# Mutational analysis of an antibody Fv against a NifB/NifX family protein

The target is a NifB/NifX family molybdenum-iron cluster-binding protein from Erysipelotrichaceae.

Target sequence: MRVAVPFENGRIFQHFGKTAAFLIADIEDHEAKHEQLRSTNGSGHGALSALLSEWGVDTVICGGIGQGAVNALSERGIKVVRGVDMDARMALSAFAKGALQDDPDASCHHHEHEGAHDCGSHSCTK

Starting Fv, numbered sequentially along each chain: VH: QVQLQQSGSEMARPGASVKLPCKASGDNFTKDNIHWVKQRHGHGPEWIGNIYLRVNYINYAEKFKNKVTLTVDRSSRTVYMHLSRLTSEDSAVYYCTRAVNEYGMDYWGQGTSLTVSS VL: DILMTQTPLSLPVSLGDQASISCRSSQNLSLKGIDDLLEWYLQRPGQSPKLLIYKASNRASGVPDRFSGSGSGTDFTLKISRVEAEDLGIYYCFQSDFLHPTFGGGTKLEIK

Predicted starting complex, target first:
Amino acid sequence: MRVAVPFENGRIFQHFGKTAAFLIADIEDHEAKHEQLRSTNGSGHGALSALLSEWGVDTVICGGIGQGAVNALSERGIKVVRGVDMDARMALSAFAKGALQDDPDASCHHHEHEGAHDCGSHSCTK
Amino acid sequence: QVQLQQSGSEMARPGASVKLPCKASGDNFTKDNIHWVKQRHGHGPEWIGNIYLRVNYINYAEKFKNKVTLTVDRSSRTVYMHLSRLTSEDSAVYYCTRAVNEYGMDYWGQGTSLTVSS
Amino acid sequence: DILMTQTPLSLPVSLGDQASISCRSSQNLSLKGIDDLLEWYLQRPGQSPKLLIYKASNRASGVPDRFSGSGSGTDFTLKISRVEAEDLGIYYCFQSDFLHPTFGGGTKLEIK
């Protein structure tokens, strides 16, 4: 199984559509192995699902992600674990051990305190 | 048009520390992946570490993680390699290089020759 | 870390000979849907290394077509169809598929 994490400054980058690089690992024997950092190479934001599919990614661990991106990943058979805000390598380890939980509403919850104006579309499902 | 400017020679005593600059010129500094390479006279190159500037991430080879610290001054477009607790085994040429994604280390600085002697 | 093993350590040639240099990785470099990030460098005496080949088989800008790279996974080869004097030096393979890139030990191409 191959897992990808939006990556910046050692942490999960919280805006999937603007990801500049992914940390990628293979999950073998409940461990994350052969970690690689791969640039999106300035590709357009709409191309990320295709890029991850070309890389053979099976699962994305992310923070916030729009429904359009979730749908694009799903069409390519890529699973999503949402609402994760932590050290990226720790997230890979937790996922490999089966300890990481998906949160479909994470991006909406992140915007409650700062500005409802940016989350007015309610792209997150309730 | 991209150039990586390094100092030509550095001298230091055992036990001291040194800070080696790598100044980038040209466009797209923040998109660069800057690598550092050690080469002792008569030996092959060894990868030390890199800075992924766009995502603010620094990575070190295990052999060098307790010897080397990489830092960046974005305003001067300069990457620094700090070497601590110098010994004669640290005497080498140190290159900084630039890589753009999957296209390899296409540009190399001229190298800094570090001599550590009493 | 990934060990990159080059053979031979020294390759004596006459000018105009064909030359072949091997590089083997301790682990499979292949990433599904992406070329192996295996590179070849030439270091001439007194110079810094120069990129010849990237992604196992692509010549860098300005590299003559007598240089060709091939292979995938664990086994890679650099071939020089007709060795010229400027080709003499030490050749290094380098992998950047993994978080900690590594160089091979080198192959010296020299006149017999």

All structures and binding effects described here are computed rather than measured.

## 1. Light Lys32→Val/Asp97→Thr

With light Lys32→Val/Asp97→Thr, affinity will probably decrease. The candidate has no reliable pose. Lys32 only grazes the target, whereas Asp97 forms a salt bridge with target Arg38 that neutral threonine cannot reproduce, making it the likelier cause.

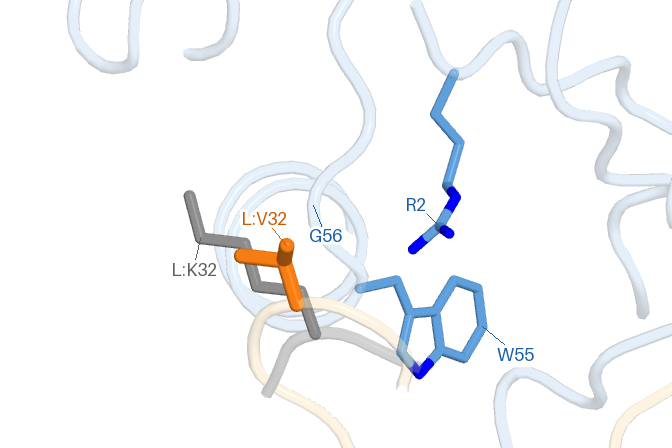
Light Lys32→Val near target Arg2, Trp55 and Gly56, with the old side chain gray, the new orange and target residues blue. Each close-up shows one of several predicted models, with close polar atoms joined by dashes; only those that persist from model to model count as bonds in the text.

## 2. Heavy Asn28→Ile/Tyr52→Trp

Following heavy Asn28→Ile/Tyr52→Trp, the complex is predicted to be much more stable. Position 28 makes no steady contact in either form. In CDR-H2, tyrosine meets only target Leu37, while the larger tryptophan also covers Ala21 and Ser39. This broader packing may outweigh the lost salt bridge between heavy Glu102 and target Arg38. The candidate becomes the parent sequence.

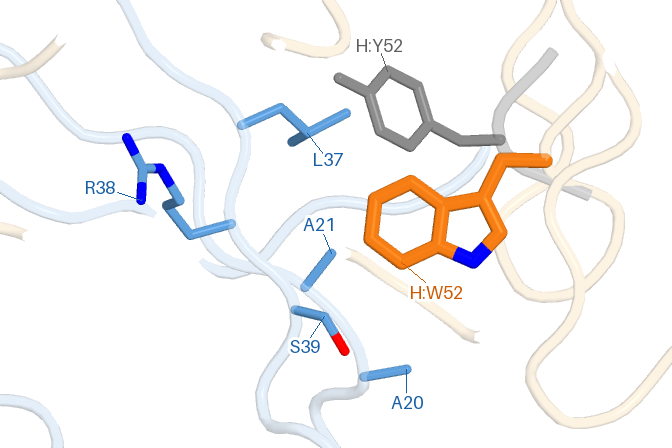
Heavy Tyr52→Trp beside target Ala21, Leu37 and Ser39.

## 3. Heavy Glu102→Leu and light Leu99→Val

Between heavy Glu102→Leu with light Leu99→Val and the parent sequence, predicted binding strongly favors the parent. No dependable pose emerges. Glu102, in CDR-H3, hydrogen-bonds to the backbone of target Ser39, which a leucine side chain cannot do. Shortening Leu99, at the fringe of target Leu37, may also contribute.

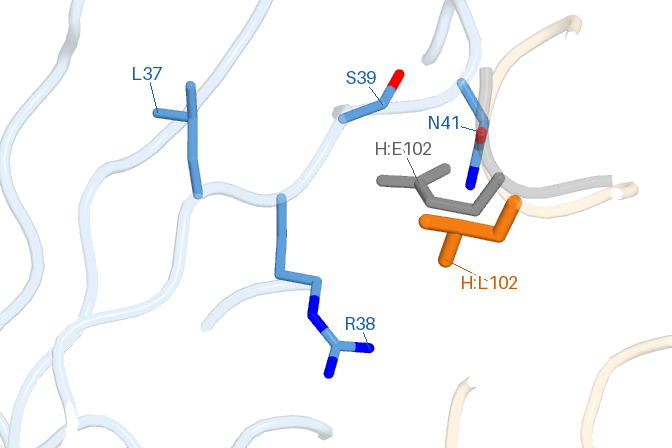
Heavy Glu102→Leu overlaid on the parent pose, near target Arg38 and Ser39.

## 4. Light Ile34→Leu/Leu37→Val

The verdict on light Ile34→Leu/Leu37→Val is much poorer predicted binding. Leu34 keeps isoleucine's contact with target Trp55 and adds Arg38. However, the shorter Val37 scarcely reaches Arg38, against which leucine rests, and light Ser30 loses its hydrogen bonds to target Gln36 and Arg38. Reduced support for the arginine is a plausible cause.

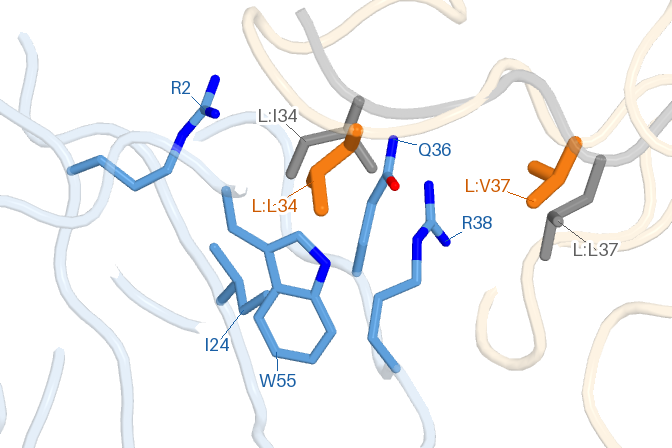
Light Ile34→Leu/Leu37→Val around target Arg38 and Trp55.

## 5. Heavy Tyr103→Ile and light Leu99→Gly

Against the parent sequence, the candidate with heavy Tyr103→Ile and light Leu99→Gly is probably a far weaker binder. Its placement is uncertain. Tyr103 only brushes target Asn41, and Leu99 target Glu35, Leu37 and Arg89, so contacts explain little. Glycine may make CDR-L3 too flexible.

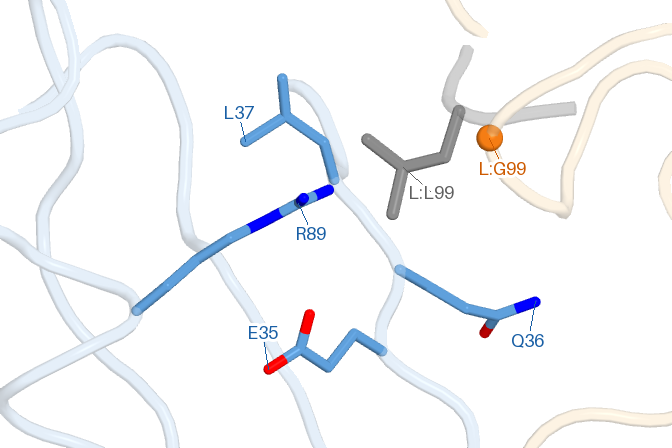
Light Leu99→Gly overlaid on the parent pose, near target Glu35, Leu37 and Arg89.

## 6. Light Leu31→Lys/Lys32→Tyr

With light Leu31→Lys/Lys32→Tyr, affinity will probably stay about the same. Lys31 gives up leucine's packing on target Arg2, Ile24, Asp26, His34 and Gln36, and position 32 trades a backbone hydrogen bond to Arg2 for packing on His34. New contacts from light Ile34 to target Gln36 and Arg38 may compensate, suggesting that CDR-L1 can sit in several ways. The parent sequence stays.

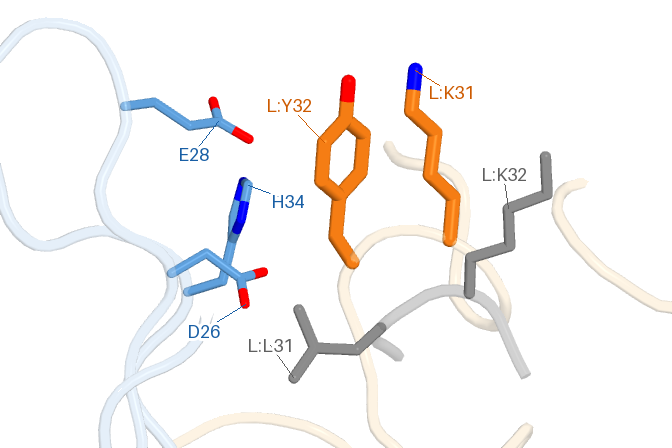
Light Leu31→Lys/Lys32→Tyr near target Asp26 and His34, with the old binder overlaid on the new pose.

## 7. Light Leu31→Ile/Phe98→Lys

After light Leu31→Ile/Phe98→Lys, the modelled complex is far less stable. Ile31 retains only target Gln36 among leucine's partners, and light Ser30 loses both hydrogen bonds. Lys98 reaches target His34, where phenylalanine has no steady contact. Since the previous candidate sheds Leu31's packing harmlessly, that loss alone seems an insufficient explanation.

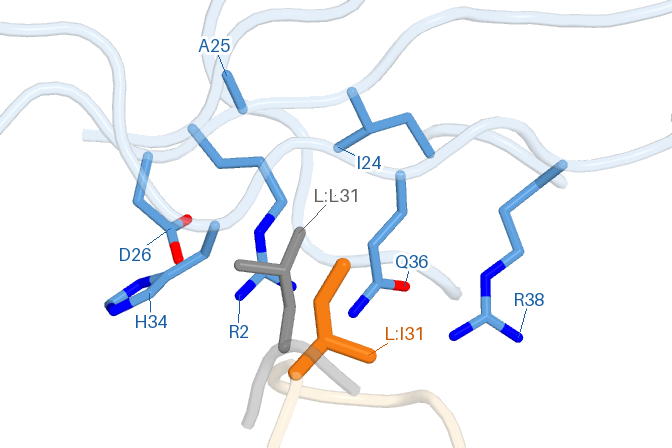
Light Leu31→Ile among target Arg2, Ile24, His34 and Gln36.

## 8. Light Ser30→Met/Lys32→Asn

Comparing light Ser30→Met/Lys32→Asn with the parent sequence gives the parent a large predicted advantage. The candidate cannot be placed with confidence. Methionine lacks the small hydroxyl with which Ser30 can hydrogen-bond to target Gln36 and Arg38. Lys32 bonds to target Arg2 through its backbone, so asparagine's effect is harder to infer.

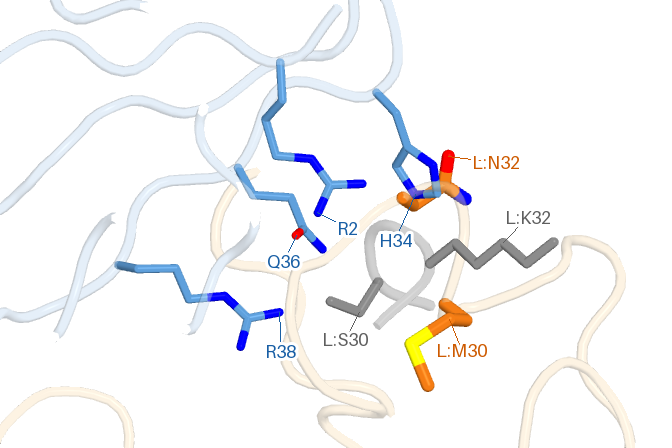
Light Ser30→Met/Lys32→Asn overlaid on the parent pose, near target Arg2, Gln36 and Arg38.

## 9. Heavy Val55→Glu and light Ile34→Glu

The net result of heavy Val55→Glu with light Ile34→Glu is much poorer predicted binding, without a credible pose. Val55 lies against target Glu8 and Ala20, and Ile34 against target Trp55. Both mutations put charge into nonpolar packing, and Glu8 may additionally repel the new heavy-chain glutamate.

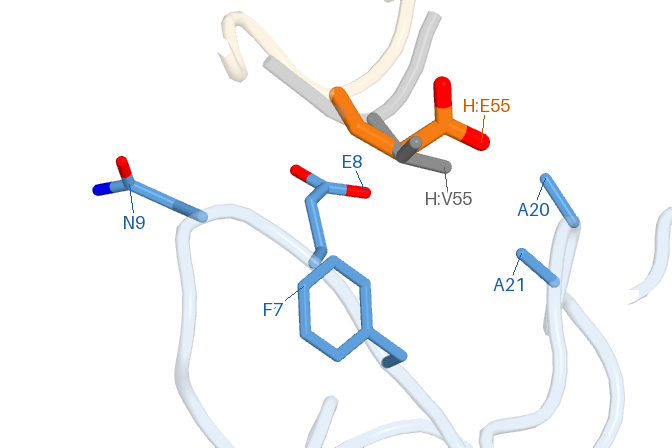
Heavy Val55→Glu overlaid on the parent pose, near target Glu8, Asn9 and Ala20.

## 10. Heavy Asn56→Leu and light Leu99→Tyr

Relative to the parent sequence, heavy Asn56→Leu with light Leu99→Tyr probably yields a far weaker binder. The pose is unresolved. Leucine cannot reproduce Asn56's side-chain hydrogen bonding to target Asn9, and tyrosine may be too bulky beside target Glu35, Leu37 and Arg89.

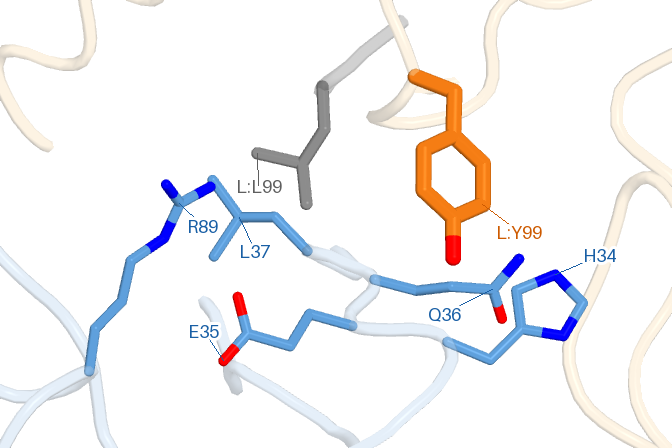
Light Leu99→Tyr overlaid on the parent pose, near target Glu35, Leu37 and Arg89.

## 11. Light Phe98→Ala/Leu99→Asp

With light Phe98→Ala/Leu99→Asp, affinity will probably fall sharply. No reliable pose is found, although neither original residue engages the target firmly. Smaller, larger and charged replacements for Leu99 have all accompanied this result, suggesting that leucine's shape matters, though none is tested alone.

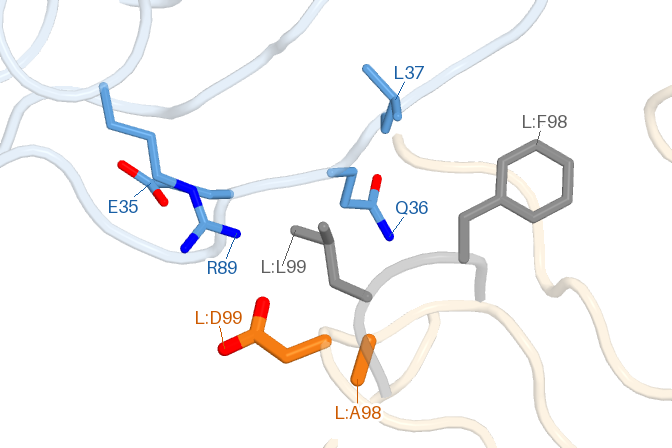
Light Phe98→Ala/Leu99→Asp overlaid on the parent pose, near target Glu35, Gln36 and Leu37.

## 12. Light Ser30→Gln/Phe98→Val

Following light Ser30→Gln/Phe98→Val, the complex is expected to be much less stable. The binder's position is again uncertain. Glutamine is polar but may be too long to replace serine against target Gln36 and Arg38. Alternatively, Phe98 may support CDR-L3 without steadily touching the target.

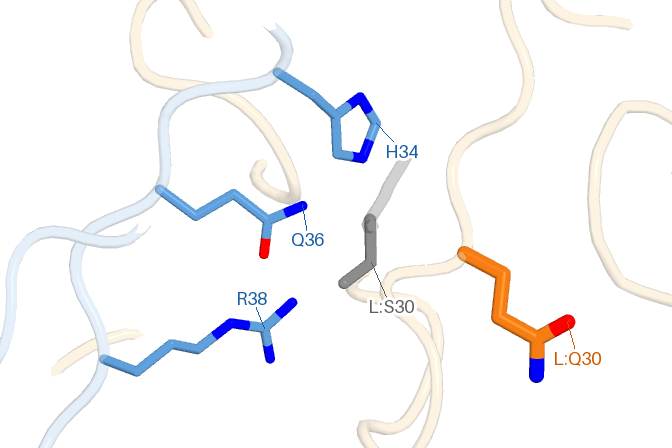
Light Ser30→Gln near target His34, Gln36 and Arg38.

## 13. Heavy Trp52→Asp/Val55→Ile

Between heavy Trp52→Asp/Val55→Ile and the parent sequence, predicted binding favors the candidate. Asp52 abandons all of tryptophan's packing. Ile55, one carbon larger than valine, keeps its contact with target Glu8 and backbone bond to Asn9, and exchanges Ala20 for Phe7 and Ala21. Heavy Arg54 gains a hydrogen bond to target Ser39. These neighbors appear to take over the surface that tryptophan vacates. Both mutations enter the parent sequence.

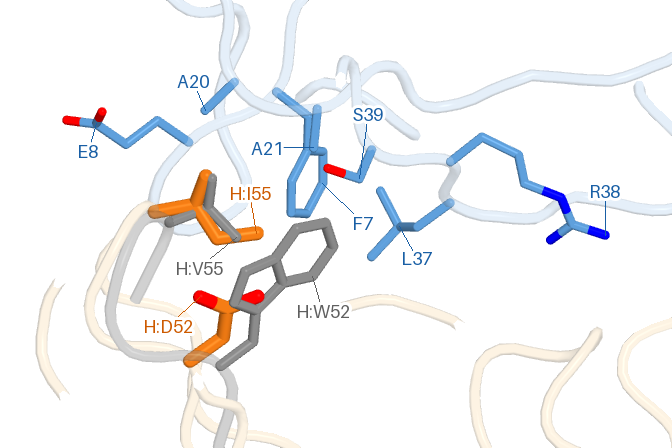
Heavy Trp52→Asp/Val55→Ile beside target Phe7, Glu8, Ala21 and Ser39.

## 14. Light Leu31→Ser/Ile34→Leu

The verdict on light Leu31→Ser/Ile34→Leu is improved predicted binding. Ser31 replaces broad packing with a hydrogen bond to target Gln36, while Leu34 adds target Ile24 to Arg38 and Trp55. Light Ser30 releases Gln36, and light residues 28 and 29 lose backbone bonds to target His34, which now bonds to light Asp97. Serine may make room for Leu34, whose success here casts suspicion on Val37 in candidate 4. Both mutations are carried forward.

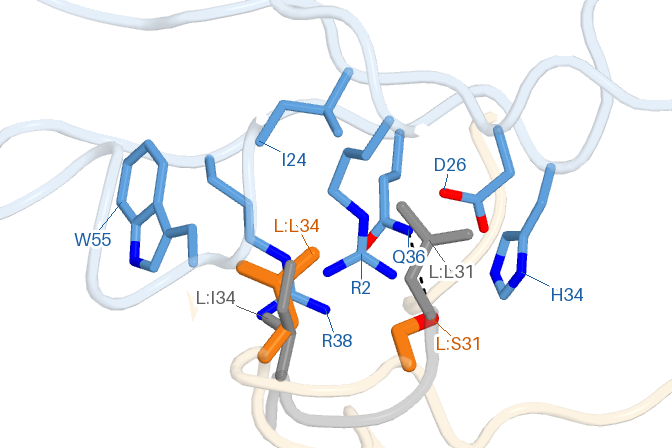
Light Leu31→Ser/Ile34→Leu among target Ile24, Gln36, Arg38 and Trp55.

## 15. Heavy Asn56→Glu and light Gly33→Thr

Against the parent sequence, heavy Asn56→Glu with light Gly33→Thr probably makes an equally good binder. Glu56 packs on target Asn9 as asparagine does. Unlike the marginal glycine, Thr33 hydrogen-bonds to target Arg2 and the Trp55 backbone and rests on Trp55. Light Lys32 loses its Arg2 bond and heavy Arg54 leaves target Ala20, perhaps cancelling the gain. The parent is retained.

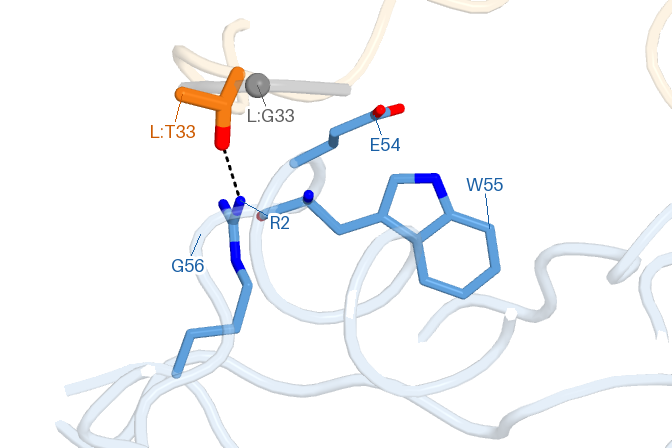
Light Gly33→Thr beside target Arg2 and Trp55.

## 16. Light Leu34→Phe/Asp97→Ser

With light Leu34→Phe/Asp97→Ser, affinity will probably drop steeply. Phe34 keeps leucine's partners and adds target Gln36. Ser97, however, exchanges the salt bridge to target Arg38 and the His34 hydrogen bond for a backbone hydrogen bond with Arg38, and heavy Glu102 loses its bonds to target Ser39. As in candidate 1, the missing charge is a likely cause, though the ring may also crowd the site.

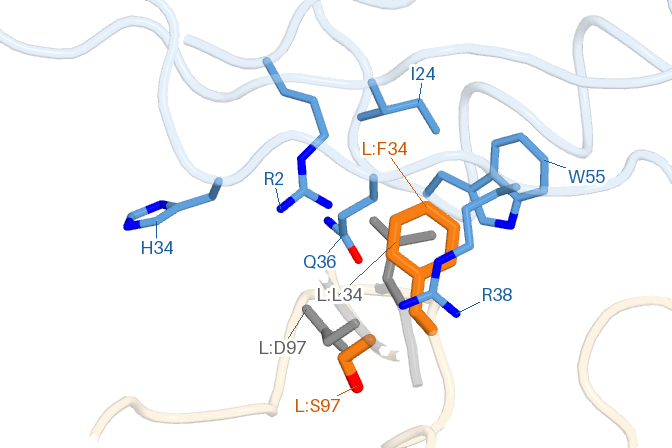
Light Leu34→Phe/Asp97→Ser around target His34, Arg38 and Trp55.

## 17. Heavy Arg54→Ser and light Leu37→Val

After heavy Arg54→Ser with light Leu37→Val, the modelled complex is far less stable. Serine seems too short to keep arginine's packing on target Ala20 or its hydrogen bond to Ser39, and Val37 again withdraws from target Arg38. Either loss could be responsible.

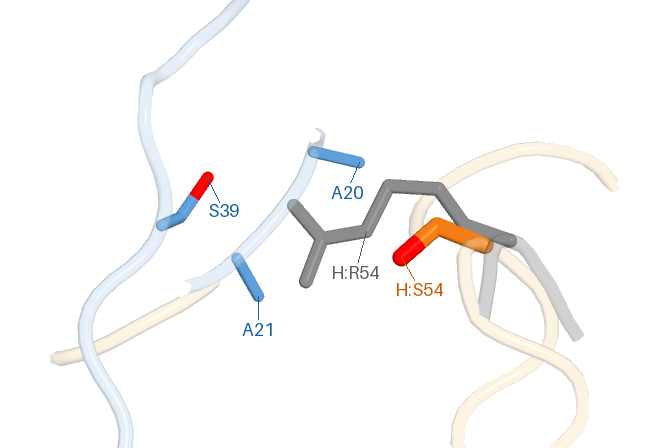
Heavy Arg54→Ser near target Ala20, Ala21 and Ser39.

## The resulting design

Candidate 14 is the best overall, with a confidently modelled interface and much stronger predicted binding than the starting Fv. It carries heavy Asn28→Ile/Tyr52→Asp/Val55→Ile and light Leu31→Ser/Ile34→Leu.

Final sequence: VH: QVQLQQSGSEMARPGASVKLPCKASGDIFTKDNIHWVKQRHGHGPEWIGNIDLRINYINYAEKFKNKVTLTVDRSSRTVYMHLSRLTSEDSAVYYCTRAVNEYGMDYWGQGTSLTVSS VL: DILMTQTPLSLPVSLGDQASISCRSSQNLSSKGLDDLLEWYLQRPGQSPKLLIYKASNRASGVPDRFSGSGSGTDFTLKISRVEAEDLGIYYCFQSDFLHPTFGGGTKLEIK

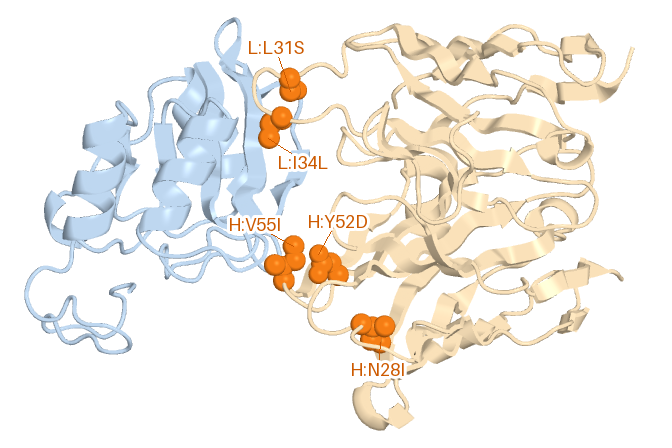
The final complex, with the target pale blue, the binder pale orange and side chains that differ from the start as orange spheres.

## What the target asks of a binder

The predictions favor a binder that grips the target strand from Gln36 to Ser39 with both chains. Target Arg38 is best met by an acid at light 97 and leucines at light 34 and 37, with Leu34 also covering target Ile24 and Trp55. Target Ser39 takes hydrogen bonds from heavy Arg54, Asn101 and Glu102, and target Gln36 from a small hydroxyl at light 31.

On the flanks, the models prefer isoleucine at heavy 55, against target Phe7, Glu8 and Ala21, and leucine at light 99, which finally packs on target Leu23, Glu35, Gln36, Leu37 and Arg89. With Ile55 present, heavy 52 need not be aromatic.

Because every mutation is tested in a pair, individual roles remain inferences. The predictions nevertheless argue against neutralizing light Asp97 or heavy Glu102, shortening light Leu37 or heavy Arg54, placing acids at heavy 55 or light 34, enlarging light Ser30, and replacing light Phe98 or Leu99.